A site rich in leucine and methionine poses a problem of shape. These oily side chains offer no charge to pair with and little chance of hydrogen bonding, so a binder has to fit them closely enough to exclude water. Here such a site lies on a CheY-like chemotaxis protein from Alphaproteobacteria, and the binder is a nanobody.

The target sequence is: MLQTTRNLILVEDEPLLAMMLGQTVQELGWIIDGTAYTEAGAYDLLSKCHPKLALLDLHLGATTSLAIASACRDRHIPVVFMTGYTARDIPPQCGDAPIVSKPFSSDELERAIARATENSAT

The starting nanobody is: QVQLQESGGGLVQAGGSLRLSCTTSGLISLIKVGSWFRQAPGEEREFVGAILRTSDITDYADSVKGRFTISRDNAKNTFYLQMNSLKTEDTAVYYCAALARRGARSPELITYWGQGTQVTVSS

Modelled complex:
Amino acid sequence: MLQTTRNLILVEDEPLLAMMLGQTVQELGWIIDGTAYTEAGAYDLLSKCHPKLALLDLHLGATTSLAIASACRDRHIPVVFMTGYTARDIPPQCGDAPIVSKPFSSDELERAIARATENSAT
Amino acid sequence: QVQLQESGGGLVQAGGSLRLSCTTSGLISLIKVGSWFRQAPGEEREFVGAILRTSDITDYADSVKGRFTISRDNAKNTFYLQMNSLKTEDTAVYYCAALARRGARSPELITYWGQGTQVTVSS
């Protein structure tokens, strides 16, 4: 039984990775309010949930999660971005949000979550 | 270093049932998620459902919920797809897929694919 208010949303367009990441964050003590595979689904989750963290894949097929991240910032929800294997410039719209590069370990994800939630202690 | 082989495909009448098997071999301890996808002619490959290798947590596409069930038998290194109440729109090549670590020392996850098995649902 979880006794925490550590709840998150996960936005990831690859369903197998989303399932695996969901298990990982639950093992780290988080409750998953919901998982979205699209930008529209993510907006729907934000309208129904009050998460303490958003895990966002930077690229959602042909679009990005930058608008979702902006909506999270407006709601004071910390964000962790996950990005693809190939290196490239990080869009400035990511701001100070931690970014983990795929492939990443559960330890790397945990550290990024800690950084994101530490910075939101206002 | 993971190999997947599907079996059990075939021709079935609408309303019927079929069970697909996916036998895994090689470094199977690297597998995190077992799954099924399908692809009809001229369409993109579509997620059907998945199961975690080490727990009973499953997920399904909305189009198959309540009709399809994924299970596993870790003693036989096999994932199953039980398909009930089949419809003509379920006609497709069905692929077994596994999300697994690339190697024992690698954090990288890659998807291994089977060769596919044809399921044809006739009216």
């Amino acid at each position: 039984m979880l006794q925490t208010t550590r709840n998150l949303i996960l936005v990831e367009d690859e369903p197998l990775l989303a399932m695996m990441l969901g298990q990982t964050v639950q093992e780290l003590g988080w409750i998953i309010d919901g998982t979205a595979y699209t930008e529209a689904g993510a907006y729907d989750l934000l309208s129904k949930c009050h998460p303490k963290l958003a895990l966002l894949d930077l690229h959602l097929g042909a679009t990005t999660s930058l608008a979702i991240a902006s909506a999270c910032r407006d709601r004071h929800i910390p964000v962790v971005f996950m990005t693809g294997y190939t290196a490239r410039d990080i869009p400035p719209q990511c701001g100070d949000a931690p970014i983990v590069s795929k492939p990443f370990s559960s330890d790397e994800l945990e550290r990024a979550i800690a950084r994101a939630t530490e910075n939101s202690a206002t | 270093q993971v190999q997947l082989q599907e079996s059990g495909g075939g021709l079935v009448q609408a309303g019927g049932s079929l069970r697909l098997s996916c036998t895994t071999s090689g470094l199977i301890s690297l597998i995190k998620v077992g799954s099924w996808f399908r692809q009809a002619p001229g369409e993109e490959r579509e997620f059907v459902g998945a199961i975690l290798r080490t727990s009973d947590i499953t997920d399904y596409a909305d189009s198959v919920k309540g009709r399809f069930t994924i299970s596993r038998d870790n003693a036989k290194n096999t994932f199953y797809l039980q398909m009930n109440s089949l419809k003509t729109e379920d006609t497709a090549v069905y692929y077994c897929a596994a999300l697994a670590r690339r190697g024992a020392r690698s954090p990288e996850l890659i998807t291994y694919w089977g060769q596919g098995t044809q399921v044809t649902v006739s009216s």

All structures and outcomes below are predictions from a structural model, plausible but untested by experiment. Residues are numbered sequentially along each chain, not by an antibody scheme.

At the start, binder V33, S35, F37 and L99 gather around target L16. Binder A50, L52 and D59 meet target M19, while binder K32 and L109 meet target M20. Binder F47 rests on target P15, and binder E108 on target P103. Each mutant is made from, and compared with, the working design, meaning the best one so far.

## Mutant 1: L99I

Binder L99, in CDR3, lies against target L16, and L99I swaps it for its isomer. For this binder, the mutation is predicted to hinder binding severely, and it is dropped. The mutant cannot be placed reliably on the target, so there are no new contacts to read. Isoleucine branches closer to the backbone, which may be the wrong shape for this space.

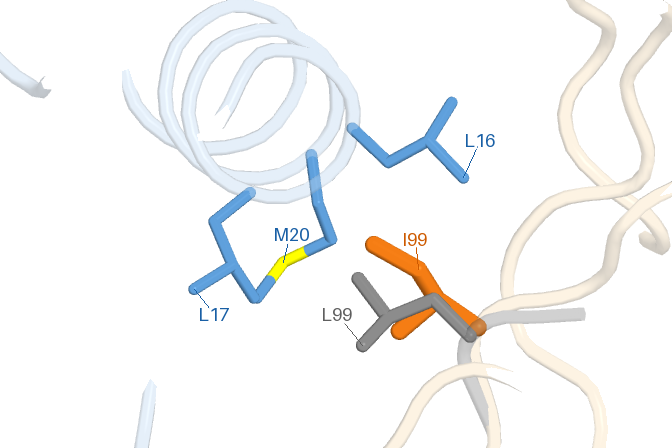
L99I is shown with the old side chain in gray, the new one in orange, and target L16, L17 and M20 in blue. These views use one predicted model apiece and draw its polar contacts as dashes; the description keeps to bonds found in a majority of the models.

## Mutant 2: G34M

Binder G34, in CDR1, has no consistent contact with the target. If you make G34M, predicted binding goes down, so glycine stays. No dependable bound structure emerges to explain this, though a long side chain might crowd the nanobody's own fold.

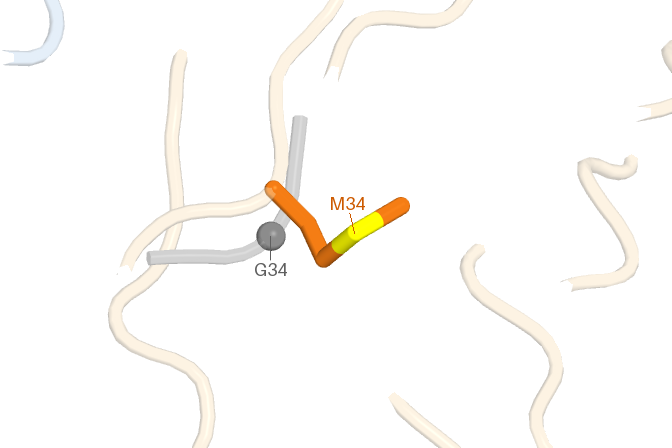
G34M is shown with no target residue near enough to draw.

## Mutant 3: S35G

Binder S35, in CDR1, touches target L16, and S35G removes its side chain. Due to this mutation, the modelled interaction is reinforced, and S35G enters the working design. Glycine only grazes target L16, and binder E108 loses contact with target P103. Removing a polar hydroxyl may let the target's leucine settle better among its nonpolar neighbours.

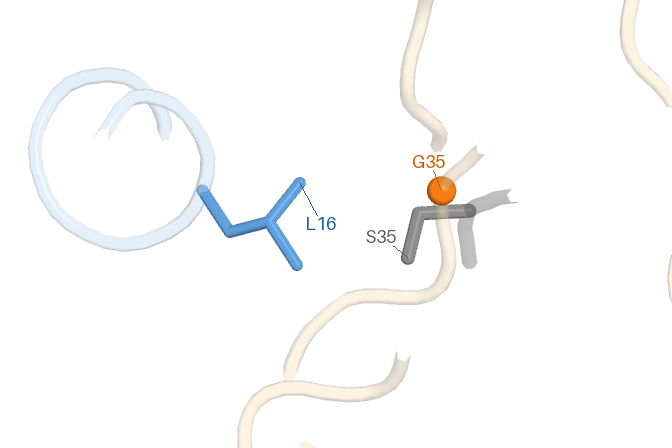
S35G is shown beside target L16.

## Mutant 4: L52W

Binder L52, in CDR2, rests against target M19 and Q23. For this binder, enlarging it through L52W is expected to hinder binding greatly, so leucine remains. Tryptophan keeps target Q23 but trades M19 for M20, while binder K32 loses its own contact with that methionine. The large ring probably disrupts an arrangement that already fits.

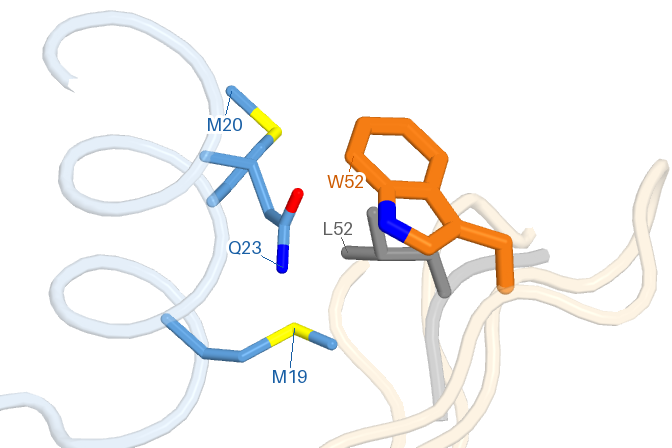
L52W is shown with target M19, M20 and Q23.

## Mutant 5: L109I

Binder L109, in CDR3, contacts target M20. If you make L109I, computed binding stays roughly put, and the working design is unchanged. Isoleucine reaches the same methionine, suggesting that the position of the branch matters little here.

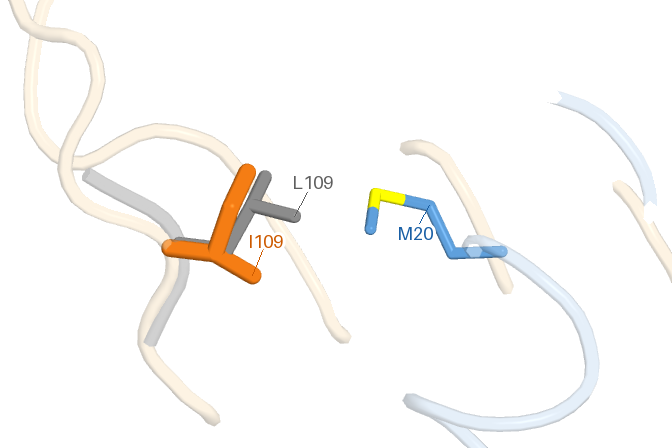
L109I is shown near target M20, with the old binder laid onto the new pose.

## Mutant 6: V33L

Binder V33, in CDR1, sits against target L16, and V33L lengthens it by one carbon. Due to this mutation, the predicted interaction is undermined, and valine is kept. Leucine touches target L16, M19 and M20, but binder L109 loses its hold on M20. The longer side chain may win its contacts at a neighbour's expense, so judge a mutation across the whole interface.

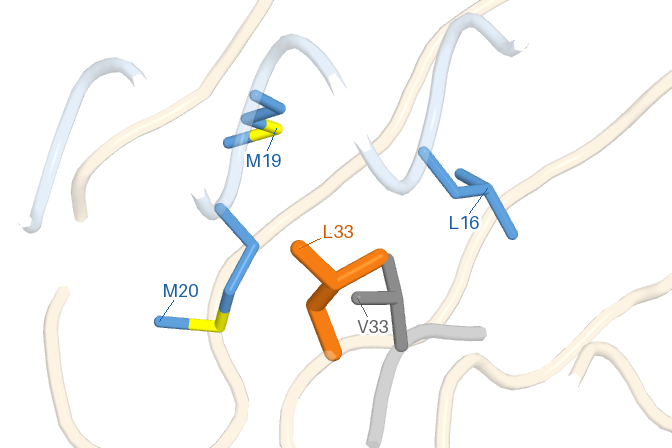
V33L is shown with target L16, M19 and M20.

## Mutant 7: L99F

In the working design, which carries S35G, binder L99 touches target L16, L17 and M20. For this binder, the aromatic replacement L99F hinders predicted binding and is set aside. Phenylalanine meets the same residues, so the contacts alone do not explain the loss. A flat, rigid ring may fit between them less comfortably than leucine does.

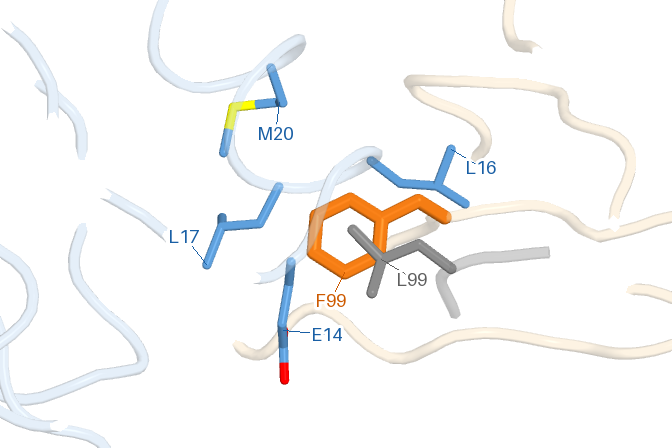
L99F is shown with target E14, L16, L17 and M20.

## Mutant 8: L52N

L52N puts a polar amide where binder L52 meets target M19 and Q23. If you make this mutation, binding is expected to go down, and leucine again stays. Asparagine forms a hydrogen bond with target Q23 but gives up M19. Because water competes for such bonds, the new one probably cannot repay the lost nonpolar contact. Both tryptophan and asparagine leave target M19, which hints that covering it is this position's job.

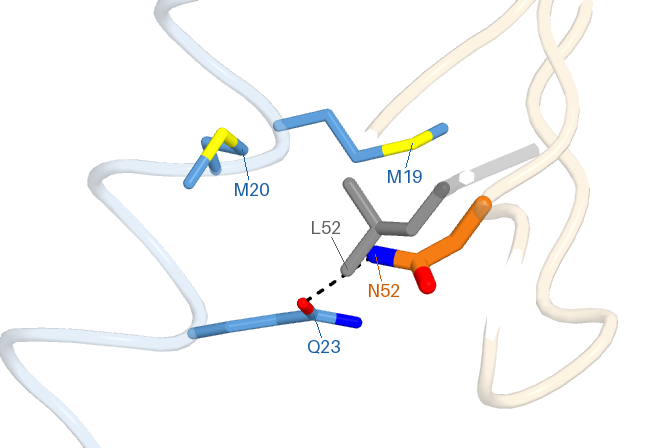
L52N is shown with target M19, M20 and Q23.

## Mutant 9: D59N

Binder D59, in CDR2, lies against target M19, and D59N removes its charge while preserving its size. The modelled interaction is essentially undisturbed by the mutation, so aspartate is retained. Asparagine keeps target M19 and adds a hydrogen bond to target Y37, one that aspartate also makes in the starting design. The charge appears dispensable.

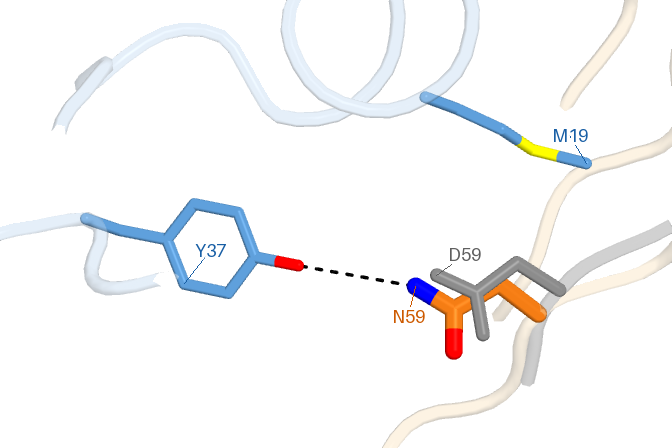
D59N is shown with target M19 and Y37.

## Mutant 10: T58N

Binder T58, in CDR2, only brushes target M19. For this binder, T58N is predicted to be about binding-neutral and is not carried forward. Asparagine is just as marginal, and binder D59 loses its contact with target M19. This edge of the interface seems to tolerate small rearrangements.

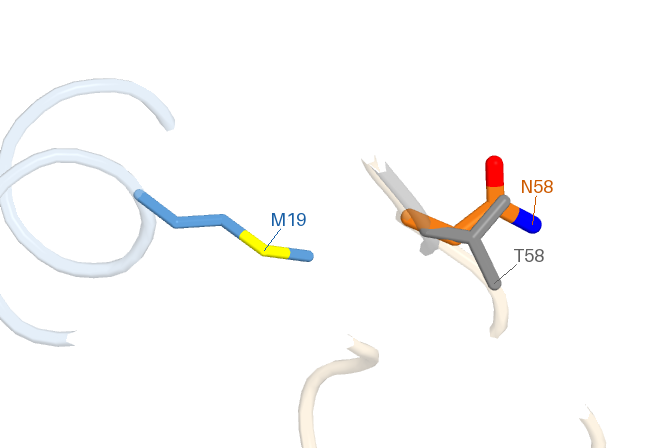
T58N is shown beside target M19.

## Mutant 11: K32L

Binder K32, in CDR1, leans on target M20. If you make K32L, expected binding stays about level, and the working design keeps lysine. Leucine touches the same methionine. Lysine's hydrocarbon stem probably supplies a nonpolar surface already, leaving leucine little to add.

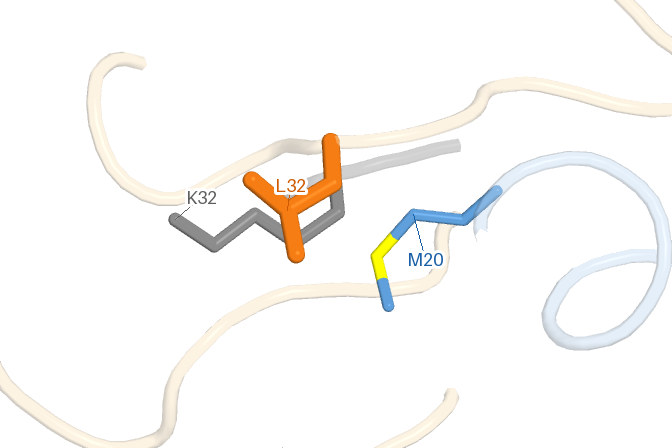
K32L is shown beside target M20.

## Mutant 12: L99I

L99I returns, now with S35G in place and binder L99 touching target L16, L17 and M20. Due to the mutation, the computed interaction is undermined, and leucine stays. Isoleucine holds target L16 and L17 but misses M20. Taken with L99F, this suggests that the position needs leucine's particular reach and shape, and that hydrophobicity alone is not enough.

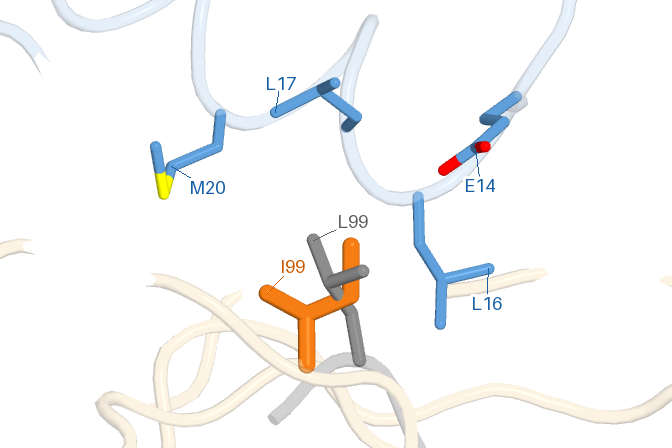
L99I is shown with target E14, L16, L17 and M20.

## Mutant 13: S55T

Binder S55, in CDR2, makes no lasting contact with the target, and S55T adds a methyl group. For this binder, the mutation is modelled as roughly binding-neutral and is left out. Threonine does not engage the target either, so the methyl likely has nothing to bury itself against.

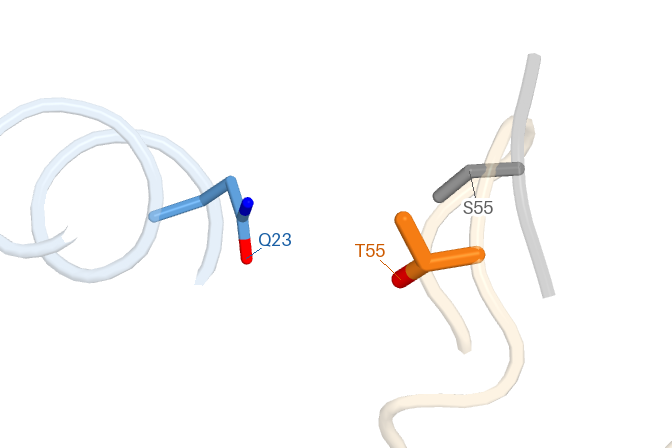
S55T is shown with target Q23.

## Mutant 14: A50P

Binder A50, in CDR2, lightly touches target L16 and M19. If you make A50P, predicted binding goes down sharply, so alanine is kept. The mutant's position on the target is too uncertain for contacts to be assigned. Proline restricts the backbone and lacks an amide hydrogen, so it may distort the strand leading into the loop.

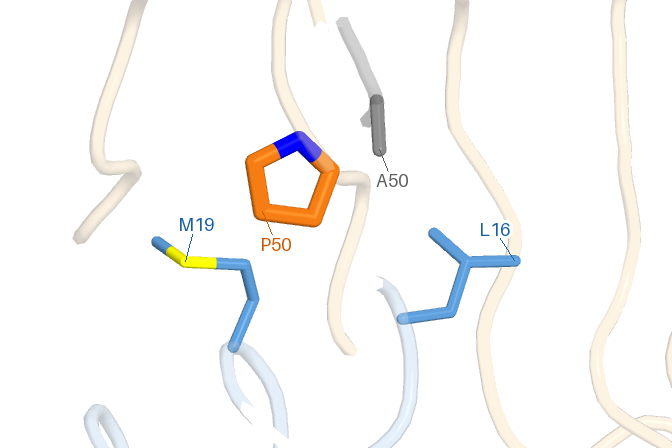
A50P is shown with target L16 and M19.

## Mutant 15: P107L

Binder P107, in CDR3, lies against target Y85 and P103. Due to P107L, the predicted interaction is reinforced, and the mutation joins S35G in the working design. Leucine leaves target Y85 and runs along the target loop at P103, F104 and S105. A longer side chain, a freer backbone or both may let CDR3 follow that loop more closely.

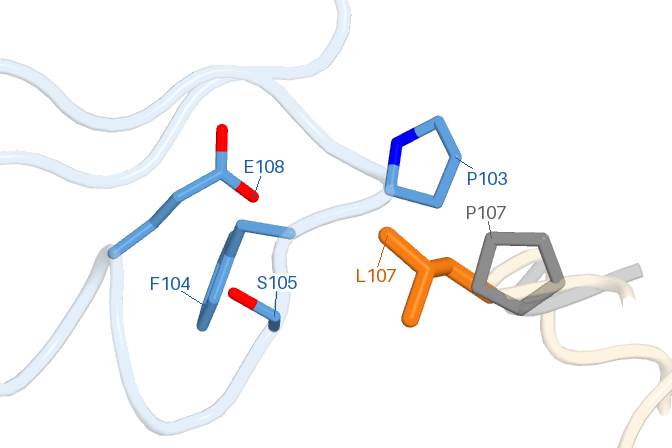
P107L is shown with target P103, F104, S105 and E108, with the old binder laid onto the new pose.

## Mutant 16: L109I

With P107L nearby, binder L109 now only skims target L17 and M20. For this binder, L109I is expected to be about binding-neutral, and it is not adopted. Isoleucine makes firmer contact with target M20, apparently to little effect. The two isomers look interchangeable in both backgrounds.

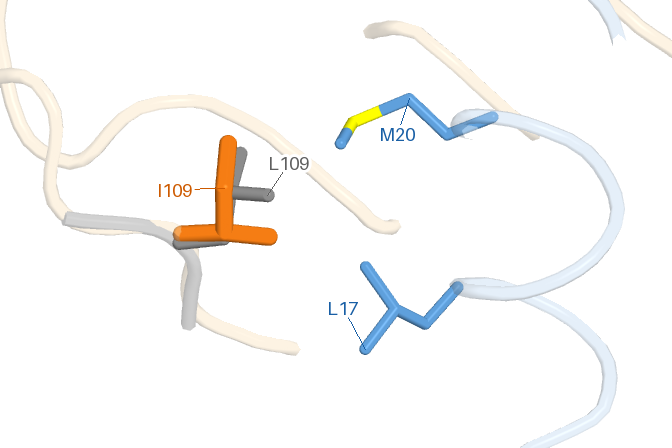
L109I is shown with target L17 and M20.

## Mutant 17: L107F

Binder L107 contacts target P103, F104 and S105, and L107F gives it an aromatic ring. If you make this mutation, modelled binding goes up, and the mutant becomes the working design. Phenylalanine nestles against target L17, M20, L21, T24 and F104, and its backbone forms a hydrogen bond with that of F104. Binder R105 also gains contacts with target P103 and F104, plus a salt bridge to target E108. The ring probably fills a hollow between helix and loop, anchoring CDR3 where these polar bonds can form.

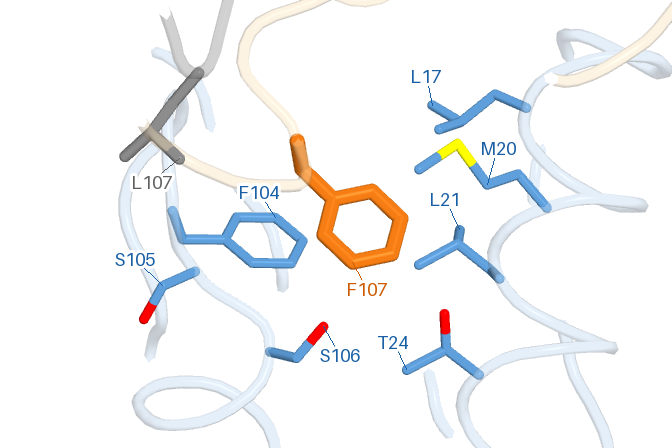
L107F is shown with target L17, M20, L21, T24, F104, S105 and S106, with the old binder laid onto the new pose.

## The resulting design

The best design carries S35G and F107 in place of the original proline. It is predicted to bind far better than the start, with a confidently modelled interface.

Its sequence is: QVQLQESGGGLVQAGGSLRLSCTTSGLISLIKVGGWFRQAPGEEREFVGAILRTSDITDYADSVKGRFTISRDNAKNTFYLQMNSLKTEDTAVYYCAALARRGARSFELITYWGQGTQVTVSS

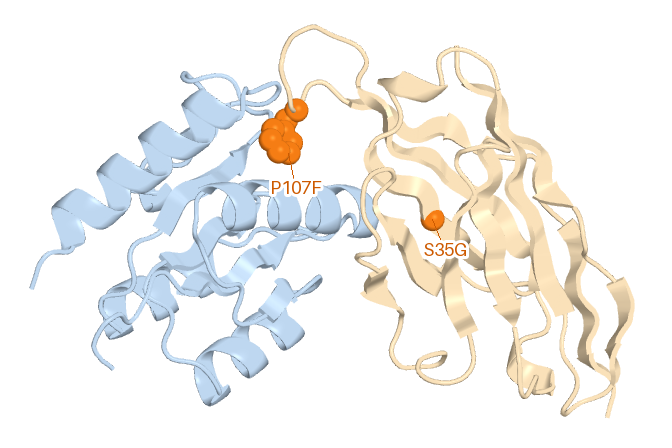
The whole complex is shown with the target in pale blue, the binder in pale orange and the side chains that differ from the start as orange spheres.

The predictions favor a binder that covers the target's helical L16, L17, M19 and M20 with well-fitted aliphatic side chains: leucine at binder positions 99 and 52, and valine at 33. Glycine is preferred to serine at binder position 35, beside target L16. Framework F37 and F47 also touch this helix, though no mutant tests them.

They also favor a large nonpolar side chain at binder position 107, where phenylalanine, the best of those tried, spans the target's helix and its F104 loop. The backbone hydrogen bond and the salt bridge from binder R105 arrive with that ring, so their separate worth is unknown.

Binder positions 32, 55, 58, 59 and 109 accept the replacements tried without predicted gain. The changes to avoid in the binder are extra bulk at 33, 34 or 52, a polar amide at 52, isoleucine or phenylalanine at 99, and proline at 50.